User: The target is UPF0102 protein BZY87_04015 from Chloroflexota: MPTPRTKLGDWGEEQAVGFLKEKGYEIVATNYRCKYGEVDIVAMDGEELVFAEVRTRRPGNFGTPEESVSKHKLRRLMATCQDYLQNSGQENKQWWVDLISVRLEKGRSKIPKVERIDHLKHVLQQ
The starting nanobody, numbered sequentially, is: EVQLVESGGGTVQPGGSLRLSCEVSGTFSNIYVLGWDRQAPGKQRELVATITNGGLTSYADSVKGRFAISRDKDKNTVYLEMNNLKPEDTAVYYCDVLYFRPGSPLVSDSWGQGTQVTVSS

A model of the two together, with the target as the first chain:
Amino acid sequence: MPTPRTKLGDWGEEQAVGFLKEKGYEIVATNYRCKYGEVDIVAMDGEELVFAEVRTRRPGNFGTPEESVSKHKLRRLMATCQDYLQNSGQENKQWWVDLISVRLEKGRSKIPKVERIDHLKHVLQQ
Amino acid sequence: EVQLVESGGGTVQPGGSLRLSCEVSGTFSNIYVLGWDRQAPGKQRELVATITNGGLTSYADSVKGRFAISRDKDKNTVYLEMNNLKPEDTAVYYCDVLYFRPGSPLVSDSWGQGTQVTVSS
């Protein structure tokens, strides 16, 4: 059985996928991995590629609109995005990196409930 | 092939302010992340602040509320405004960049020689 944190992370990504579909995005892949790292969601916003990173935030983190992302994580993410673009033959396509924050309501941790989803668009761009 | 030139360091009293600048030049296709690291004597290099080409900023907990990072897109220049400086902020500050070289799919990084900031009474 996966741990509660593993289940919560998978659940959070499912919420983010649903959120993007509601906004009209086409989901191309989830949990894309390569030797450089991983990216949570690959989606299309029309003809533009969007690489989305998902964070599930527990109660007690204040809902600042600015989400901190370490330089080390950004490096690995950039390399992974380039790997995807190269392997899919889409090097010349317009692409973006977005952050999606799934914030949980306070309460018992056994059944998580979403308080809100924040979508920070275009934190990296071609 | 990419050069970073830091400036604006110096010696100030506790509570003082400094503004660091870093100009990026050379050959690159796009700059994705600009930032500042610092290294105090005998300590490991640590991240201070970053800014992405989409405008997302990030700060170390030790400097939040006191430091502000910004960039001038037209000049490929990044700034660090440092306020309410403390002796613990004494370090060499390095500007750094994440970018792609023309014709290369790999992420590259570069950093400058650094600029000394000294906070002493």
């Amino acid at each position: 059985m996966p741990t509660p944190r593993t289940k919560l992370g998978d659940w959070g990504e499912e919420q983010a996928v649903g959120f993007l579909k509601e906004k009209g995005y086409e989901i191309v892949a989830t949990n894309y991995r390569c030797k450089y790292g991983e990216v949570d969601i690959v989606a299309m916003d029309g003809e533009e590629l969007v690489f989305a990173e998902v964070r599930t935030r527990r109660p007690g983190n204040f809902g600042t609109p600015e989400e901190s992302v370490s330089k080390h994580k950004l490096r690995r993410l950039m390399a992974t995005c380039q790997d995807y673009l190269q392997n899919s033959g889409q090097e010349n396509k317009q692409w973006w990196v977005d952050l999606i924050s799934v914030r949980l309501e306070k309460g018992r941790s056994k059944i998580p409930k979403v308080e809100r989803i924040d979508h920070l668009k275009h934190v990296l761009q071609q | 092939e990419v050069q970073l030139v830091e400036s604006g360091g110096g010696t100030v009293q506790p509570g003082g302010s400094l503004r660091l600048s870093c100009e990026v030049s050379g050959t690159f296709s796009n700059i994705y992340v600009l930032g500042w690291d610092r290294q105090a004597p005998g300590k490991q290099r640590e991240l201070v602040a970053t800014i992405t080409n989409g405008g997302l900023t990030s700060y170390a907990d030790s400097v939040k509320g006191r430091f502000a990072i910004s960039r001038d897109k037209d000049k490929n220049t990044v700034y660090l405004e440092m306020n309410n400086l403390k002796p613990e902020d004494t370090a060499v500050y390095y500007c750094d960049v994440l970018y792609f070289r023309p014709g290369s799919p790999l992420v590259s990084d570069s950093w400058g020689q650094g600029t000394q900031v000294t906070v002493s009474s």

Reply: All structures and binding changes here are computed predictions, not measurements.

User: The first trial makes binder replacements Y32Q in CDR1 and L106E in CDR3. Y32 rests against target M78, W95 and L124 and hydrogen-bonds to Q126; L106 grazes target Y36. Is this an improvement?

Reply: Yes, a predicted improvement, and it becomes the running best. Q32 keeps M78 and bonds to the target's Q125 backbone, while E106 rests on Y36. Binder F100 gains target W95, and binder V107 gains target R75. Either replacement could be responsible.

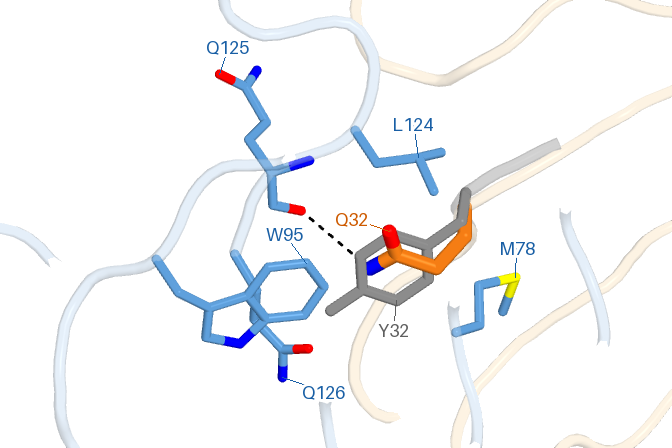
Y32Q, old side chain gray and new orange, with target M78, W95 and Q125 in blue. Only one of the repeated predictions is pictured each time, with dashes for its possible hydrogen bonds; the description keeps to bonds found in a majority of the models.

User: T52 in CDR2 touches target L124 and bonds to V123's backbone; S104 in CDR3 brushes target Q82. Should I expect T52R with S104Y to change binding?

Reply: Expect a large change for the worse. No reliable pose emerges. Arginine may be too bulky here, but its effect is not isolated.

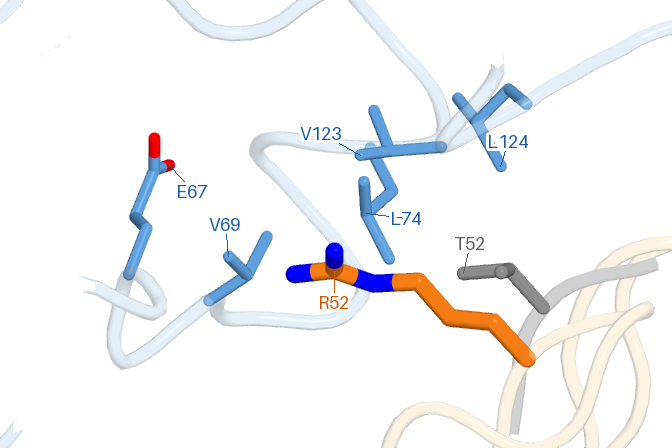
T52R with target L74, V123 and L124.

User: F100 in CDR3 lies against target M78, Q82 and W95. Does F100L strengthen binding?

Reply: No, predicted binding gets much weaker. Leucine only skims Q82, and binder L98 loses M78. The aromatic ring probably spans this largely hydrophobic patch more readily.

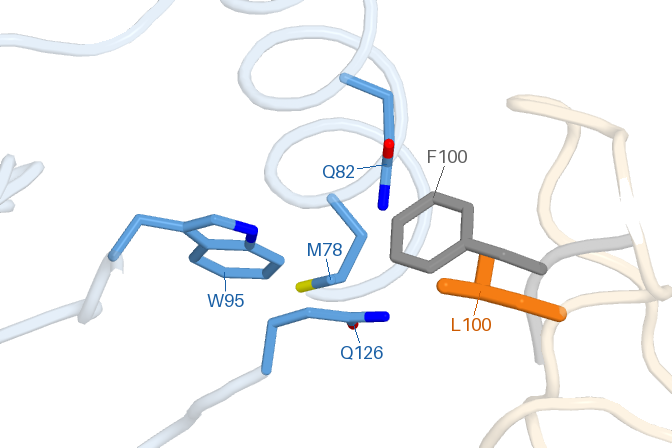
F100L with target M78, Q82 and W95.

User: What happens when F100L comes with S58E, whose CDR2 serine grazes target V69?

Reply: Predicted binding goes down. L100 again loses M78 and W95, while E58 forms a salt bridge with target R55, which may soften the loss.

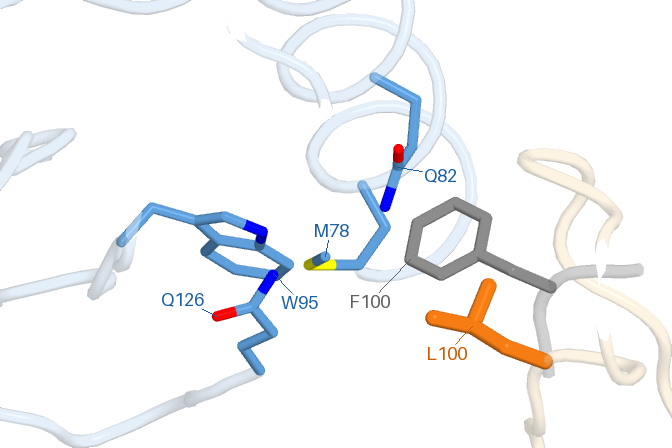
F100L beside target M78, Q82 and W95.

User: G54 in CDR2 shares a backbone-to-backbone hydrogen bond with target V123. Is G54V an improvement over the running best?

Reply: No, it is a large predicted step backward, with no dependable pose. Pairing with the target's strand may need glycine's small size or backbone flexibility.

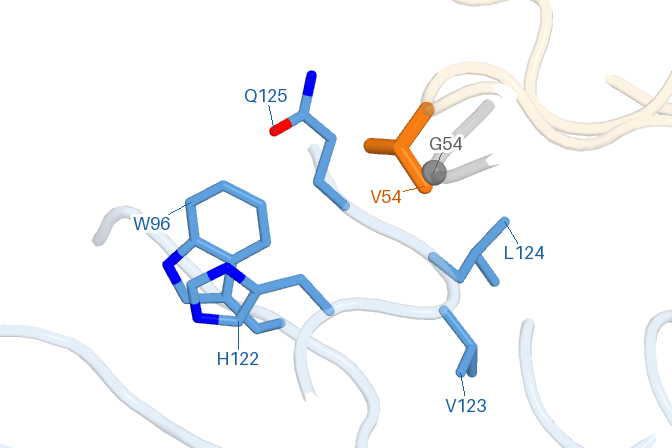
G54V with target H122, V123 and L124.

User: V33 in CDR1 sits against target L74. Should I expect V33H to leave binding intact?

Reply: No, expect it to get far worse. The binder cannot be placed with confidence; a larger, polar ring plausibly fits poorly against leucine.

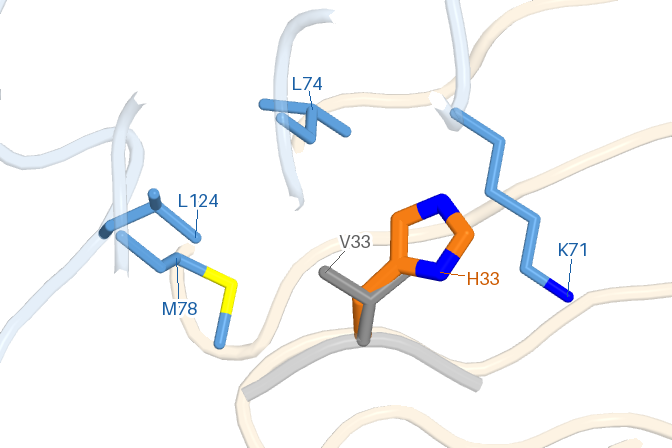
V33H with target K71, L74 and M78.

User: D109 in CDR3 forms a salt bridge with target R75. Does D109E strengthen binding?

Reply: Yes, it strengthens predicted binding and joins the running best. E109 bridges to both target K71 and R75, and binder Q32 gains a hydrogen bond to target Q126. Glutamate's extra methylene probably lets the same charge reach both helix residues.

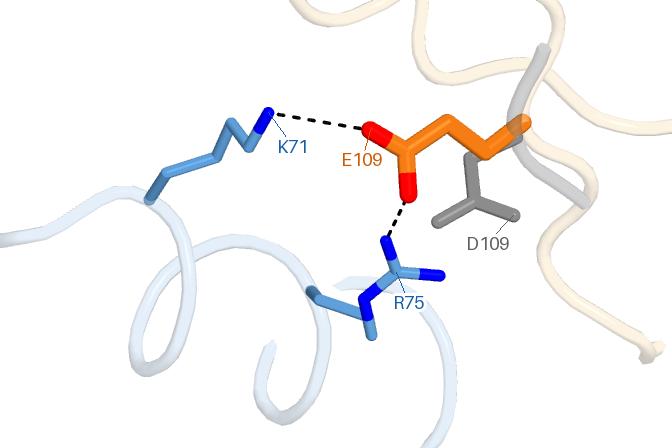
D109E with target K71 and R75.

User: T57 in CDR2 brushes target S68, and binder F100 still covers target M78, Q82 and W95. What happens with T57I plus F100L?

Reply: Predicted binding falls sharply. I57 merely grazes target E66, L100 skims target Q82 and Q126, and binder Q32 loses its hydrogen bonds to the target. Losing the ring probably contributes.

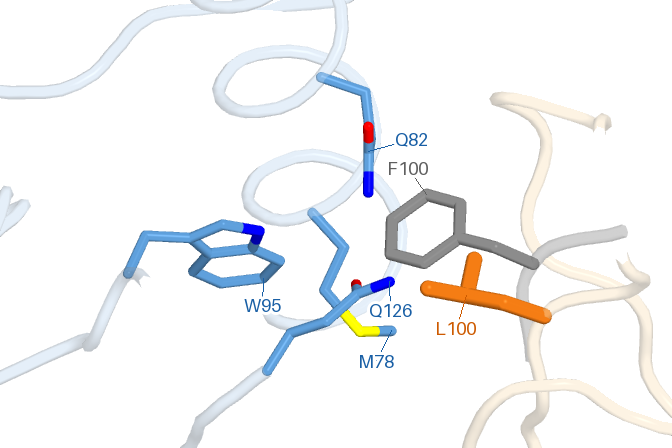
F100L with target M78, Q82, W95 and Q126.

User: In CDR1, S29 grazes target Q126, while N30 bonds to Q126 and the Q125 backbone. Is S29G with N30H an improvement?

Reply: No, it is a predicted step backward. G29 makes no lasting contact, and H30 leans on Q126 without those bonds. Asparagine's amide may suit this strand end better, though glycine could also loosen the loop.

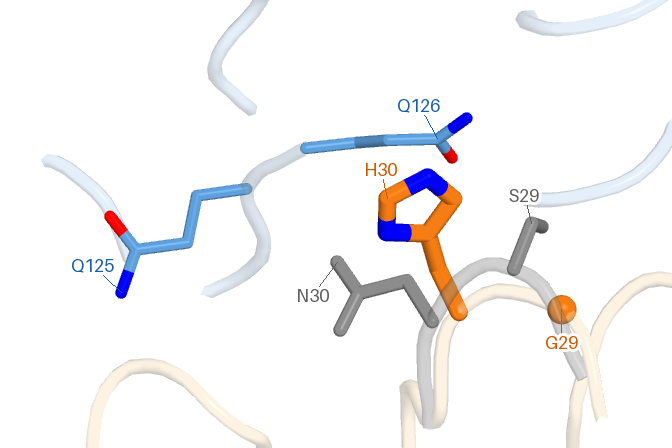
N30H and S29G with target Q125 and Q126.

User: S108 in CDR3 has no stable target contact. Should I expect S108P, together with F100L at the target's M78 patch, to change binding?

Reply: Expect it to stay about intact, so the running best stands. P108 grazes target R75, and L100 now rests on target Q82 and W95. Proline may reshape the loop so that leucine can reach them.

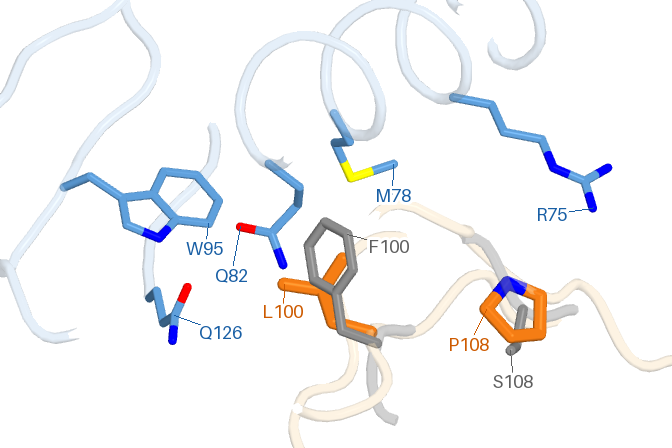
F100L and S108P with target R75, M78, Q82 and W95.

User: N53 in CDR2 bonds to the target's Q125 backbone, and D96 in CDR3 forms a salt bridge with target K71. Does N53H with D96W strengthen binding?

Reply: No, modelled binding gets much weaker. H53 bonds to Q125 but no longer to its backbone. W96 touches K71 without pairing with its charge, and binder L47 and T50 lose that lysine. Either replacement could be costly.

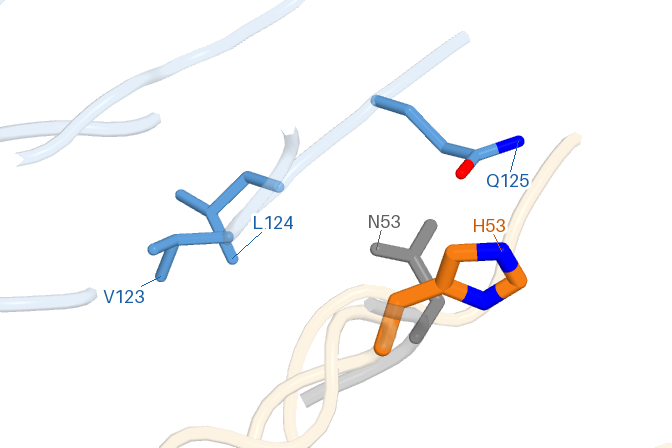
N53H with target V123, L124 and Q125.

User: Binder T52 touches target L74 and L124, and both it and binder G54 bond to the target's V123 backbone. What happens with T52L plus G54A?

Reply: Predicted binding drops steeply. L52 touches L124 and A54 touches V123, but both hydrogen bonds vanish. Nonpolar contact seems a poor substitute for bonding along the strand's edge.

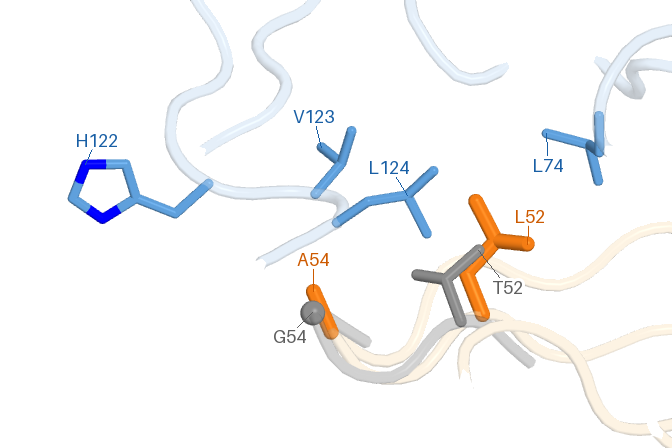
T52L and G54A with target L74, V123 and L124.

User: Is F100L alone, removing the ring from target M78, Q82 and W95, an improvement now that the binder carries E109?

Reply: No, it remains a large predicted step backward. L100 only brushes target Q82 and Q126. This supports the idea that S108P compensates for the smaller side chain.

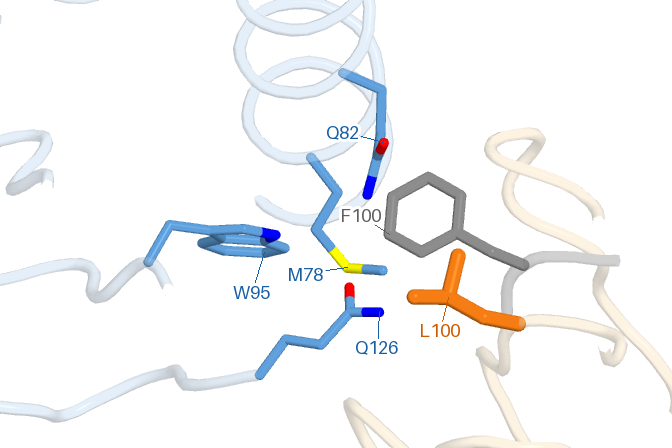
F100L near target M78, Q82, W95 and Q126.

User: Binder N30 bonds to target Q125 and Q126, and binder E109 pairs with target K71 and R75. Should I expect N30D with E109Y to change binding?

Reply: Yes, expect it to be much worse. D30 scarcely reaches Q126, and Y109 lies against K71 with no salt bridge. Losing a hydrogen-bond donor at one site and a negative charge at the other may both matter.

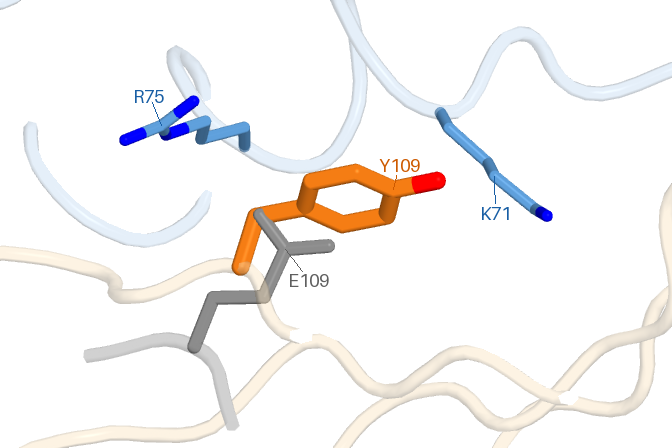
E109Y with target K71 and R75.

User: Binder N30 and N53 both bond to the target's Q125 backbone, and N30 also to Q126. Does N30R with N53H strengthen binding?

Reply: No, predicted binding gets far weaker. Both new residues touch Q125, and R30 bonds to Q126's backbone, but neither bonds to Q125's. The compact amides probably have the better geometry.

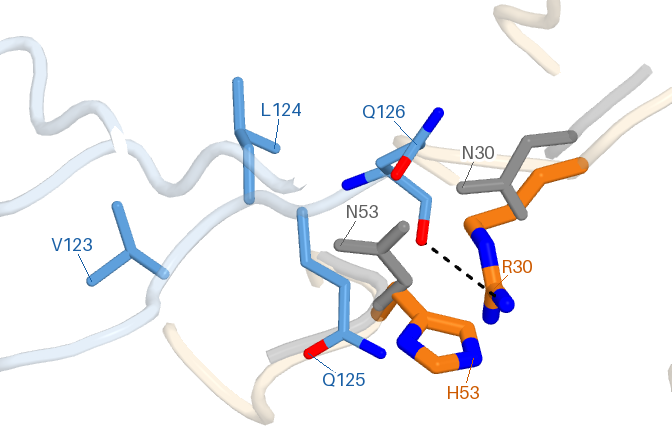
N30R and N53H with target Q125 and Q126.

User: P105 in CDR3 rests on target Q86. What happens to binding with P105L?

Reply: It is predicted to go down. L105 touches target Q82 as well as Q86, so the contacts do not explain the loss. Proline's rigidity may help hold the loop.

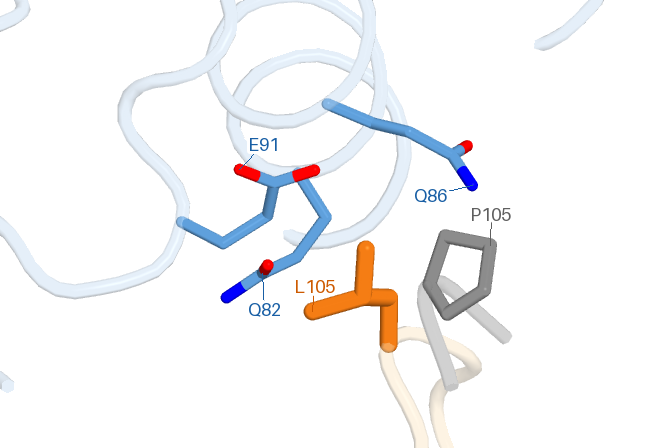
P105L with target Q82, Q86 and E91.

User: L98 in CDR3 nestles against target K71, R75 and M78. Is L98D an improvement?

Reply: No, it is a large predicted step backward. D98 forms salt bridges with K71 and R75 but loses M78, and binder V33 and T52 lose target L74. The charge pairs probably cannot repay the lost hydrophobic packing and the cost of taking a carboxylate out of water.

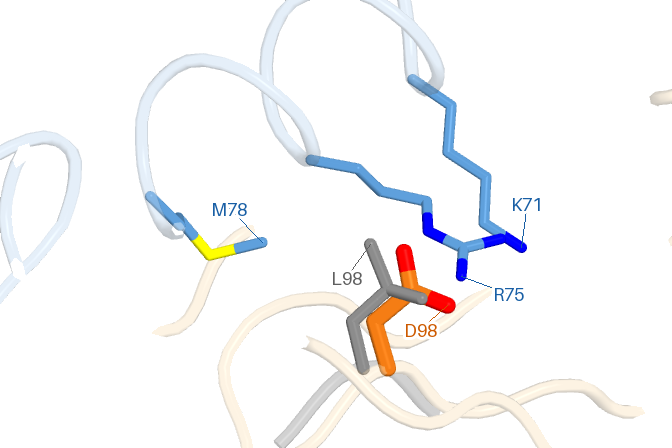
L98D with target K71, R75 and M78.

User: Binder Q32 touches target M78 and bonds to Q125 and Q126; binder G54 pairs with target V123. Should I expect Q32V with G54S to leave binding intact?

Reply: No, expect a large loss. There is no trustworthy pose to interpret. Valine cannot make glutamine's side-chain hydrogen bonds, and serine may crowd the strand, but their effects cannot be separated.

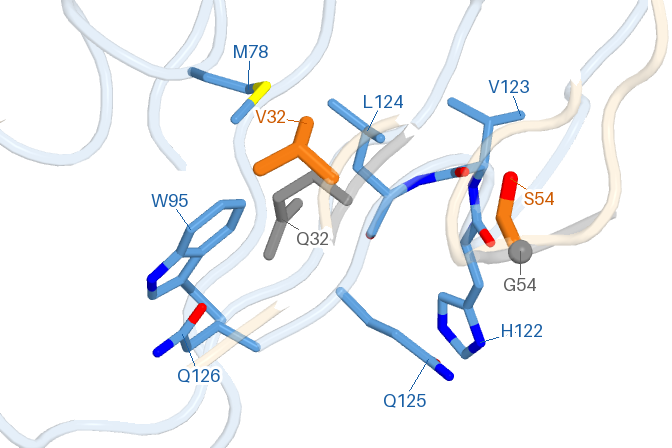
Q32V and G54S, laid onto the earlier design's pose, with target M78, V123, Q125 and Q126.

User: Which design is best overall?

Reply: The one carrying Y32Q, L106E and D109E. Its predicted binding is far better than the starting nanobody's, with moderate confidence in the interface.

Its sequence is: EVQLVESGGGTVQPGGSLRLSCEVSGTFSNIQVLGWDRQAPGKQRELVATITNGGLTSYADSVKGRFAISRDKDKNTVYLEMNNLKPEDTAVYYCDVLYFRPGSPEVSESWGQGTQVTVSS

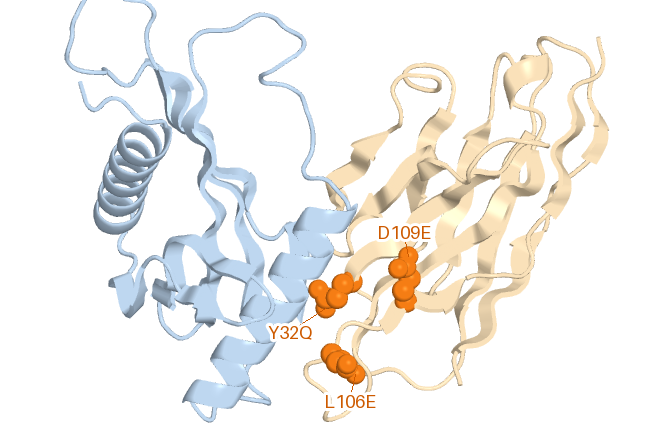
The final complex, target pale blue and binder pale orange, with side chains that differ from the start as orange spheres.

User: What does this target want from a binder?

Reply: Along the target's strand from V123 to Q126, the predictions favor hydrogen bonds, many to its backbone, from binder amides at 30, 32 and 53, threonine at 52 and glycine at 54. Against target L74, M78 and W95, they favor hydrophobic binder residues: a small V33, aliphatic L98 and V107, and aromatic F100. Target K71 and R75 are best met by the binder's acidic D96 and E109, and target Q86 by proline at 105.

They argue against bulk at binder positions 33, 52 and 54, aspartate at 98, and leucine at 100 without S108P. Giving up the asparagines or the acids also looks costly, although that evidence, like that for positions 32 and 52, comes only from paired replacements.